# Shaping a minibinder for ribosomal RNA large subunit methyltransferase H

The target is ribosomal RNA large subunit methyltransferase H from the Parcubacteria group.

Target sequence: MRVKIITISKTKSEYSEAEAEFLKRLTKYALVEILNLKEELITKNRSIDEIMEKEGERILKNLDKDYYNIALHVMGKEITSVELSNLIKEIRDFKSGKICFIIGGPLGLSKEVLTIVDLALSMSKMTFTHQLIRLLLLEQIYRGFEIINNTGYHK

Starting binder: MNEAQFAFLRRLAEYAVEELGMTEEEVRRQLRKLAKKYGITDGAEELIDAVLRFVREEREERRR

The predicted pose of the binder on its target:
Amino acid sequence: MRVKIITISKTKSEYSEAEAEFLKRLTKYALVEILNLKEELITKNRSIDEIMEKEGERILKNLDKDYYNIALHVMGKEITSVELSNLIKEIRDFKSGKICFIIGGPLGLSKEVLTIVDLALSMSKMTFTHQLIRLLLLEQIYRGFEIINNTGYHK
Amino acid sequence: MNEAQFAFLRRLAEYAVEELGMTEEEVRRQLRKLAKKYGITDGAEELIDAVLRFVREEREERRR
């Protein structure tokens, strides 16, 4: 199975060591690729919508329609870890076996990206930094595979 | 009030003020456009008012 994560960020994650641990654990389940795209420069465009649209264009250029594309967005559908595991299993067993998660920059994802993805998910009603969301996403993907394989990591 | 809509607009307002240096009036105009674009229509003005109050009060608390 292939898992792609598309992110918008300025610099390396403060959580890089923890992320590396989950990436290592995930190698037994999937080929995992992280594509890190640049944030829009603040001095170039002052409009919020213009910044979101330009970041969105970078995402759209890198989307692959062969992937089941999932946007992380606060107004997306809330799901449980078990529901995420079921979604991963369905894509693995009955679709392309290719899943892509998309994390926007500090302003979030453009409307254009949200319109074209297959699903928009919210991980929580709580607000987290996008660097922390990236770490949490990796842990939840790992948890999803552990549920599929009934290893006892999810209790 | 819709918690997800509030969180969405609050994040935008915080970034616009802190990182982009926008005035509250500039932020309000942009939040109106974004609210409409994202389908936030019923009670949008009240929601935007609440968001901007929250961001203003949060910034004042940090400066103390």

Every structure and outcome here is a computed prediction, unconfirmed by experiment.

## The helices around target Ile48

Problem: What's the verdict on the binder mutations Glu26Phe+Leu34Phe?

Solution: Unfavourable, with far weaker predicted binding. Binder Leu34 originally rests against target Ile48 and Asp49, while Glu26, also in helix 2, has no lasting contact. The variant cannot be placed reliably. A rigid ring may crowd position 34, but neither mutation is tested alone.

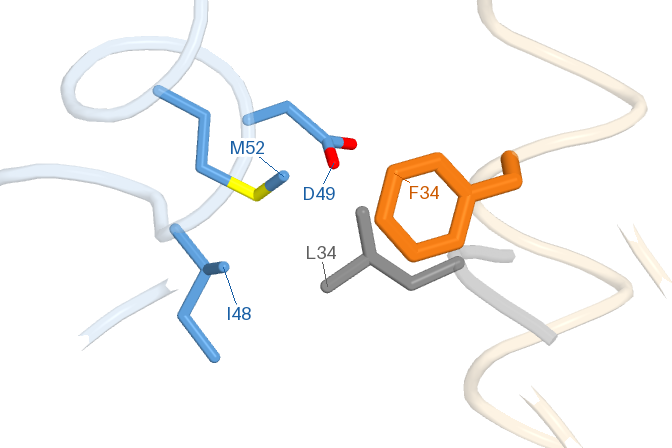
Leu34Phe beside target Ile48, Asp49 and Met52, with the old side chain gray, the new one orange and target residues blue. These views use one predicted model apiece and draw its polar contacts as dashes; the description keeps to bonds found in a majority of the models.

Problem: Is binding preserved in the Leu12Lys+Tyr15Glu+Gln30Asn variant?

Solution: No, it is predicted to fall sharply. In helix 1, binder Leu12 originally meets target Met52 and Leu107, and Tyr15 covers target Ile42, Pro106 and Leu107. Binder Gln30 hydrogen-bonds to the backbone of target Ile48. No dependable pose remains, plausibly because two charges enter a greasy patch and the amide loses reach.

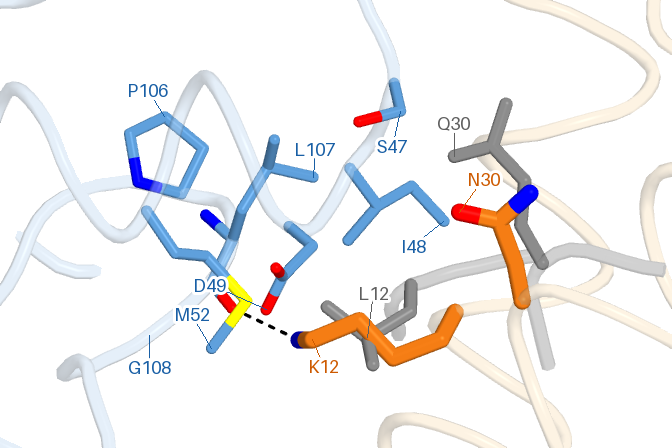
Leu12Lys and Gln30Asn near target Ile48, Met52 and Leu107.

Problem: True or false: Arg11Ser+Leu20Glu+Gln30Arg strengthens binding.

Solution: False; modelled binding gets much weaker. The mutations replace two binder residues that hydrogen-bond to target backbone, Arg11 at Phe128 and Gln30 at Ile48, and put a charge where Leu20 meets target Ile42 and Ile51. Any could contribute, and the new arrangement is too uncertain to read.

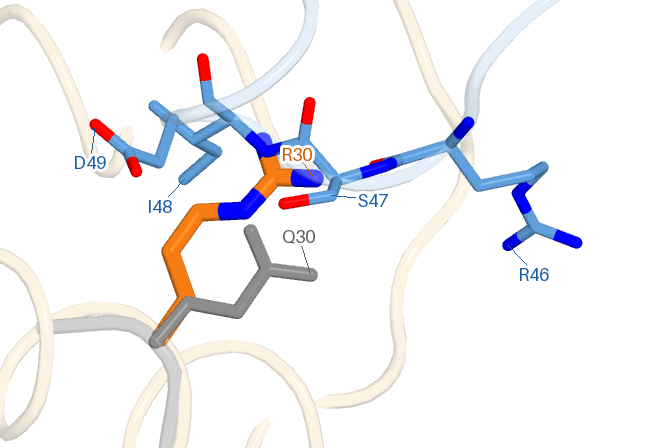
Gln30Arg, laid onto the earlier pose, beside target Arg46 through Asp49.

Problem: What's the verdict on Arg11Gln+Gln30Leu?

Solution: Strongly unfavourable in the prediction, with no trustworthy placement. Leucine could suit the hydrocarbon of target Ile48, but its side chain cannot hydrogen-bond. This pair alone cannot separate that loss from the shortening of binder Arg11.

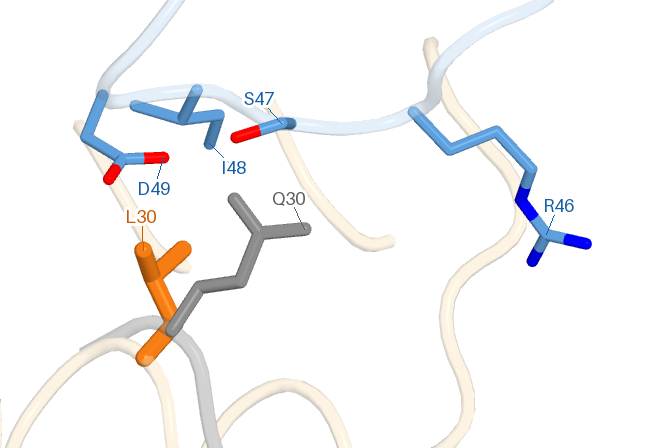
Gln30Leu beside target Ser47 and Ile48.

Problem: Is binding preserved with Arg11Gln alone?

Solution: Yes, predicted binding is essentially preserved. The bond to target Phe128 disappears, and binder Gln11 only grazes target Val74 and Thr127. That bond therefore seems dispensable, pointing to Gln30Leu as the likelier cause of the previous loss. The starting sequence remains the best design so far.

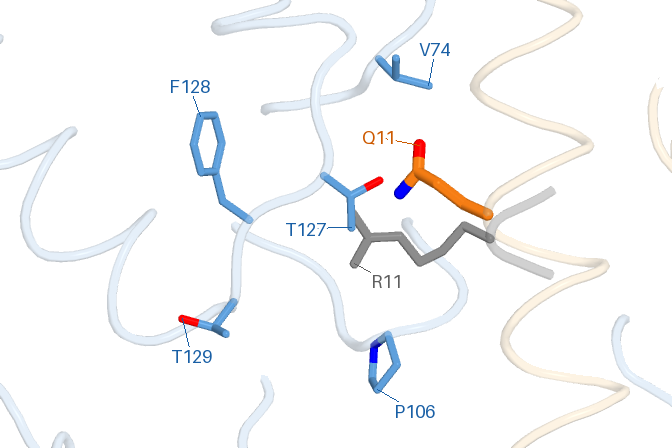
Arg11Gln near target Val74, Thr127 and Phe128.

## Packing against target Met75 and Ile48

Problem: True or false: Tyr38Trp strengthens binding.

Solution: False; computed binding is about unchanged, and the mutation is not kept. Binder Tyr38, in helix 2, nestles among target Met75, Ser110, Lys111 and Leu114, hydrogen-bonding to the backbone of Leu109 and Lys111. Tryptophan loses those bonds and Met75 but reaches target His73, while the backbone of binder Lys37 bonds to target Lys111. These gains may offset the losses.

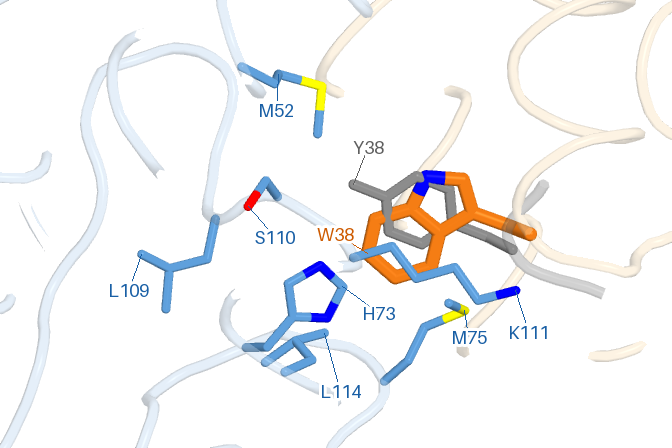
Tyr38Trp among target His73, Met75, Lys111 and Leu114.

Problem: What's the verdict on Ala16Val?

Solution: Unfavourable, with weaker predicted binding. Both side chains touch target Ile48, but binder Leu20 trades target Ile51 for Thr43. Branched valine may fit this helix 1 position poorly and nudge its neighbours, even though new contacts appear elsewhere.

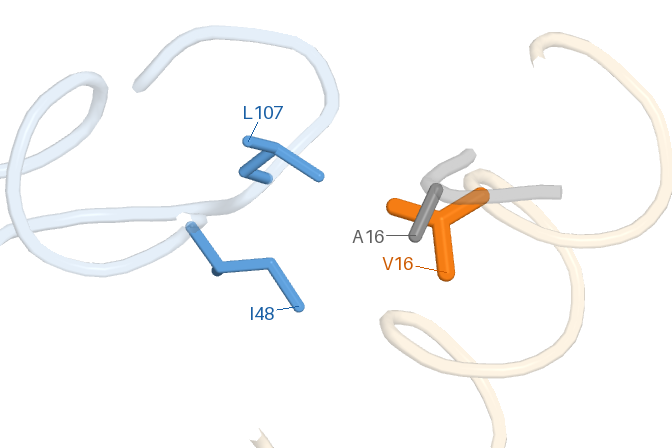
Ala16Val near target Ile48 and Leu107.

Problem: Is binding preserved in the Ala4Val variant?

Solution: No, modelled binding is reduced. Early in helix 1, binder Ala4 lies against target Met75; valine also reaches target Val74 and Lys125, while binder Lys37 loses its packing against target Asp49. Extra bulk may disturb how the helices settle.

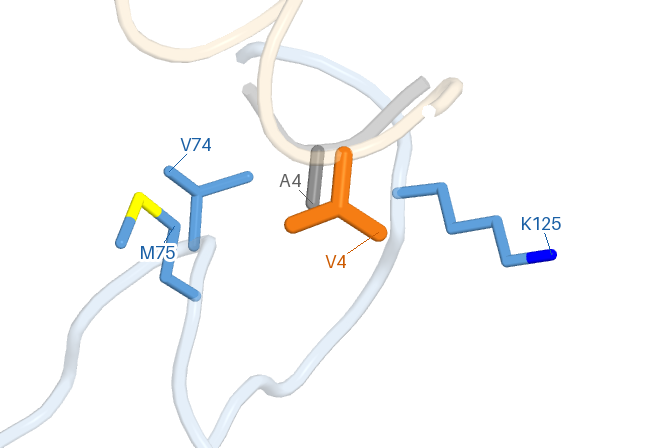
Ala4Val beside target Val74, Met75 and Lys125.

Problem: True or false: Gln5Met+Gln30Leu strengthens binding.

Solution: False; expected binding is far weaker, and no convincing complex emerges. Binder Gln5 originally just brushes target Met75, so suspicion falls again on losing the Gln30 amide that bonds to the target's backbone, although Gln5Met cannot be cleared.

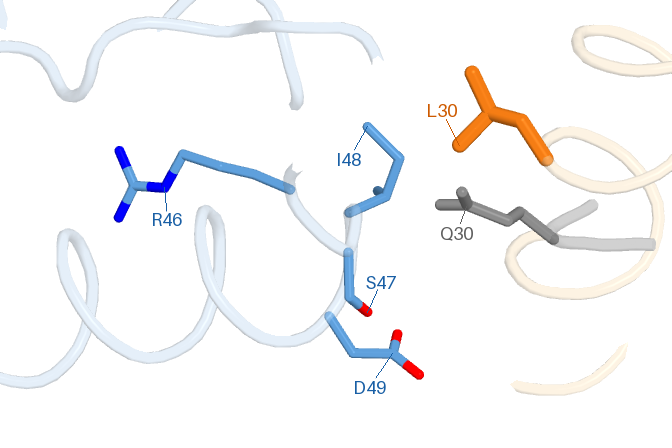
Gln30Leu alongside target Arg46 through Asp49.

## The rim and the patch around target Met52

Problem: What's the verdict on Met22Leu+Lys33Val?

Solution: Favourable: predicted binding improves, making this the best design so far. Met22, in a binder loop, skims target Arg46 and Ile48, whereas Leu22 has no persistent contact. Position 33, in helix 2, has none before or after. Binder Ala16 and Leu20 even lose some packing, so the contacts do not explain the gain. Both mutations carry forward.

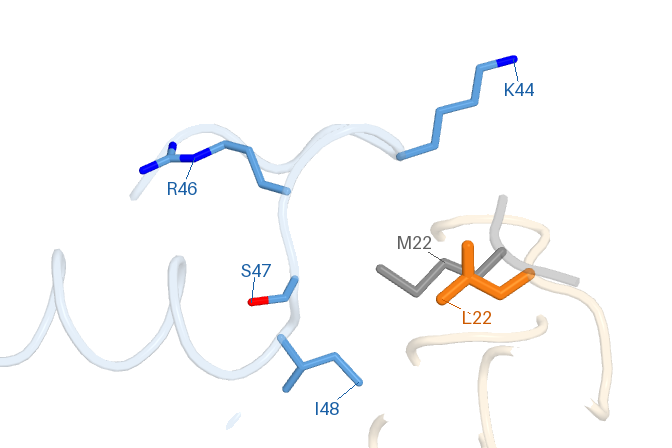
Met22Leu near target Lys44, Arg46 and Ile48.

Problem: Is binding preserved in the Glu3Pro variant?

Solution: Yes, essentially preserved in the model. Binder Glu3 gives up a salt bridge with target Lys125, and proline supplies no replacement. The bridge seems to matter little, and proline is often tolerated in a helix's first turn. The mutation is not kept.

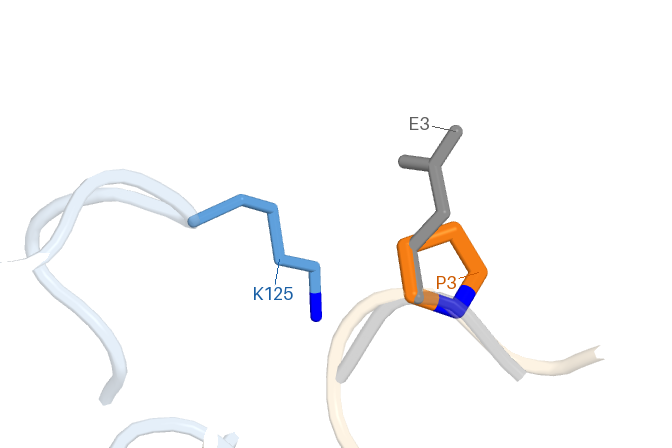
Glu3Pro near target Lys125.

Problem: True or false: Leu34Met+Arg63Ala strengthens binding.

Solution: False; predicted binding stays about level, and neither mutation is retained. Flexible binder Met34 keeps target Ile48 and Asp49 and extends to Met52. Position 63, in helix 3, makes no steady contact either way. The binder's Glu3 salt bridge lapses, and the added packing brings no clear net benefit.

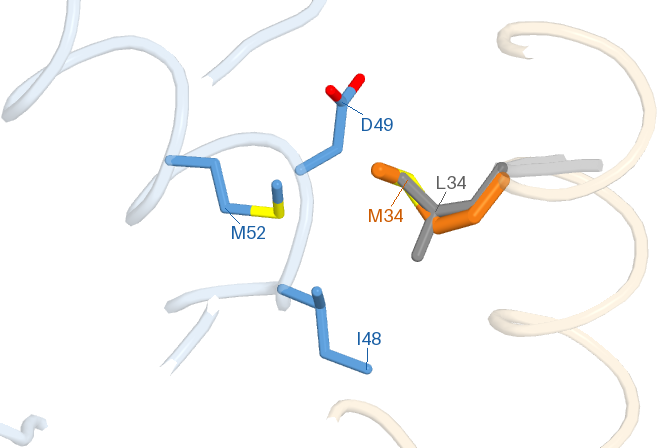
Leu34Met beside target Ile48, Asp49 and Met52.

Problem: What's the verdict on Ala7Glu+Phe8Met+Arg11Met?

Solution: Unfavourable, with much weaker computed binding. Binder Glu7 gains a hydrogen bond to target Thr127, which Met11 also touches. Binder Met8 meets target His73, Val74 and Met75 as Phe8 does, but binder Tyr38 loses target Met75 and Ser110. Phenylalanine's flat ring may support this region better, though three simultaneous mutations leave the cause open.

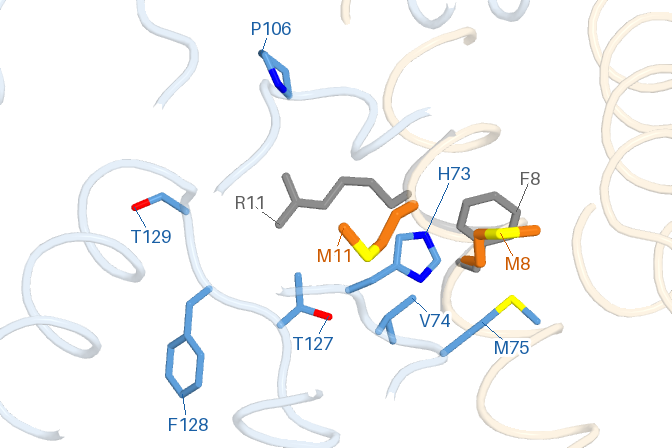
Phe8Met and Arg11Met near target His73, Met75 and Thr127.

Problem: Is binding preserved in the Arg11Gln+Leu34Met+Gly43Arg variant?

Solution: Preserved and improved, by prediction, so all three join the best design so far. Where binder Arg11 makes only glancing contacts, Gln11 hydrogen-bonds to the backbone of target Leu107. Binder Met34 again reaches target Met52, and loop residue Arg43 has no regular partner on the target. Arg11Gln and Leu34Met each appear in earlier neutral variants, so the gain may reflect their combination or an indirect effect of Arg43.

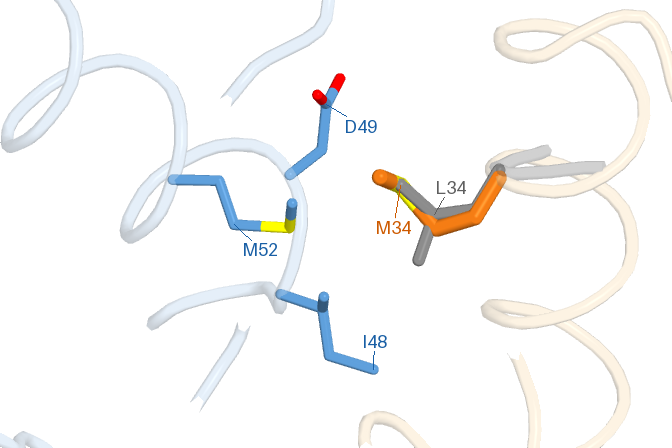
Leu34Met with target Ile48, Asp49 and Met52.

## Along helix 1 and across to helix 2

Problem: True or false: Ala4Val+Gln5Ile strengthens binding.

Solution: False; predicted binding drops steeply, leaving the binder's position uncertain. Two branched side chains replace residues beside target Met75. Ala4Val is already unfavourable alone in the starting design, and isoleucine may add crowding or destabilize the helix.

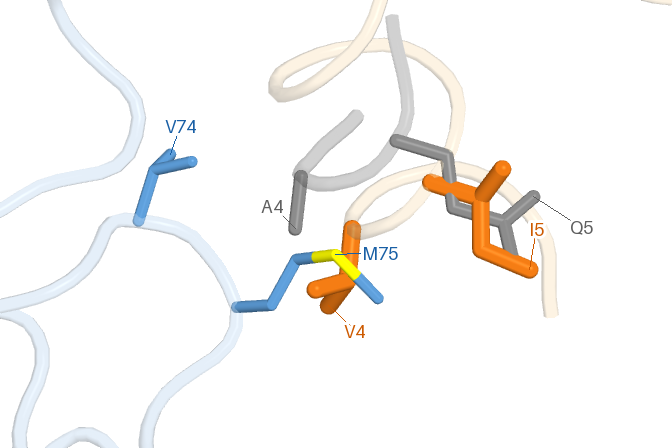
Ala4Val and Gln5Ile near target Val74 and Met75.

Problem: What's the verdict on Ala16Gly?

Solution: Favourable: modelled binding improves, and the mutation is kept. Without its methyl group, binder position 16 hardly meets target Ile48, but binder Leu12 gains target Met52 and Leu20 gains target Arg46. Glycine usually costs helix stability, yet here it may let neighbours settle closer. That fits valine's earlier result: smaller seems better here.

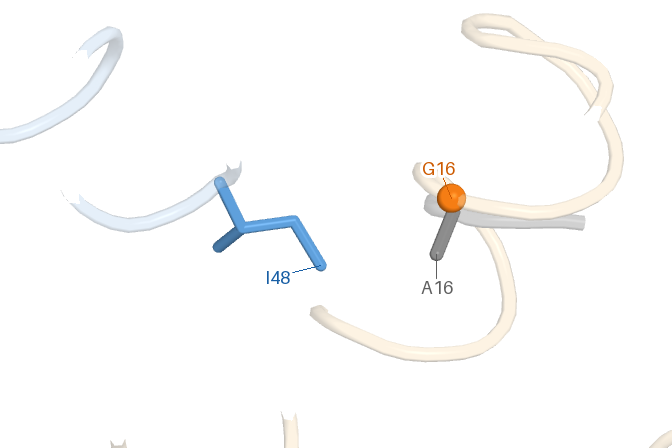
Ala16Gly beside target Ile48.

Problem: Is binding preserved in the Tyr15Leu+Leu20Arg variant?

Solution: No, expected binding is greatly reduced. Binder Leu15 still touches target Pro106 and Leu107. Binder Arg20 hydrogen-bonds to the backbone of target Thr43 and Arg46 but abandons Ile51. Binder Phe8 and Leu12 both lose target Met52, and the Gln11 bond disappears. Polar contacts apparently cannot repay the lost packing, though neither mutation is isolated.

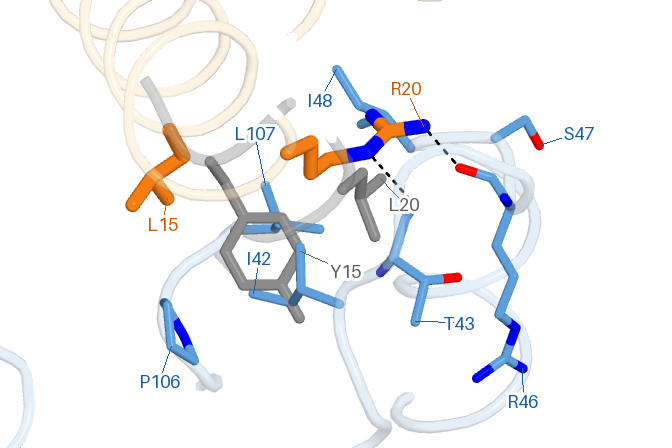
Tyr15Leu and Leu20Arg near target Thr43, Arg46, Pro106 and Leu107.

Problem: True or false: Tyr38Phe strengthens binding.

Solution: False; predicted binding gets far weaker, and tyrosine stays. Without the hydroxyl, the bonds to target Leu109 and Lys111 vanish, the binder shifts, and Phe38 finds no stable contact. Since tryptophan is tolerated without those bonds, the site may need either a polar anchor or a larger ring, and phenylalanine offers neither.

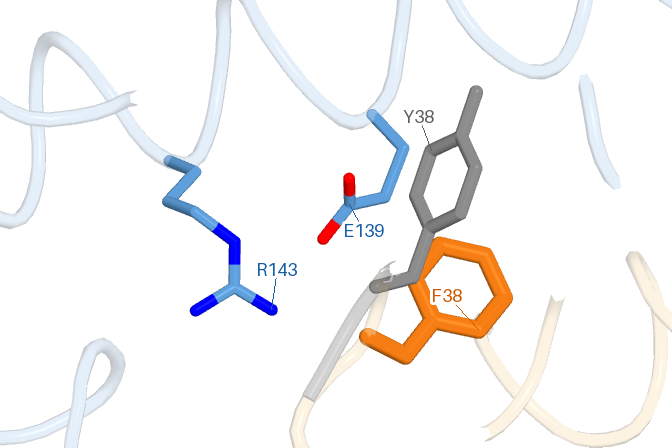
Tyr38Phe, with the old binder laid onto the new pose, near target Glu139 and Arg143.

## The whole interface

The best design overall carries Arg11Gln+Ala16Gly+Met22Leu+Lys33Val+Leu34Met+Gly43Arg and is predicted to bind far better than the start.

Final binder: MNEAQFAFLRQLAEYGVEELGLTEEEVRRQLRVMAKKYGITDRAEELIDAVLRFVREEREERRR

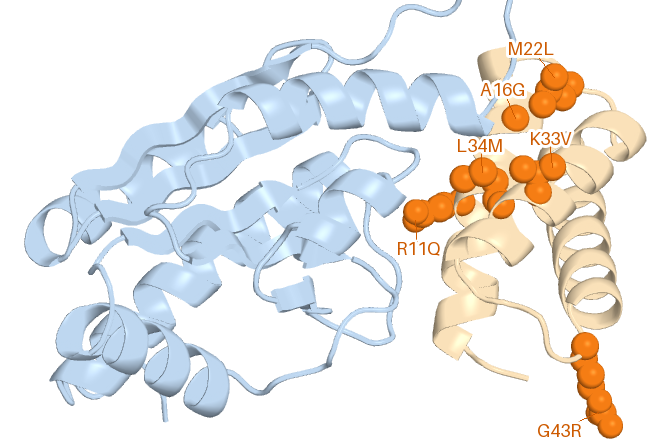
The final complex, with the target pale blue, the binder pale orange and side chains that differ from the start as orange spheres.

What does this target want from a binder? The predictions favour a hydrophobic face: binder Phe8 against target Met52 and His73 through Met75, Leu12 and Tyr15 around target Leu107, Leu20 against target Ile42 and Ile51, and methionine or leucine at binder position 34. They also favour polar groups that reach the target's backbone, especially binder Gln30 and Tyr38, with tryptophan tolerated at 38. Binder Gln11 adds another such bond, and Lys37, never varied, pairs with target Asp49, Glu53 and Glu112.

Small residues are preferred at binder positions 4 and 16, alanine and glycine respectively. The predictions argue against valine at either and against phenylalanine at 38. Less directly, because the evidence comes from combined mutations, they discourage replacing Gln30 or Phe8, putting a ring at 34, or introducing charges at 12, 15 and 20.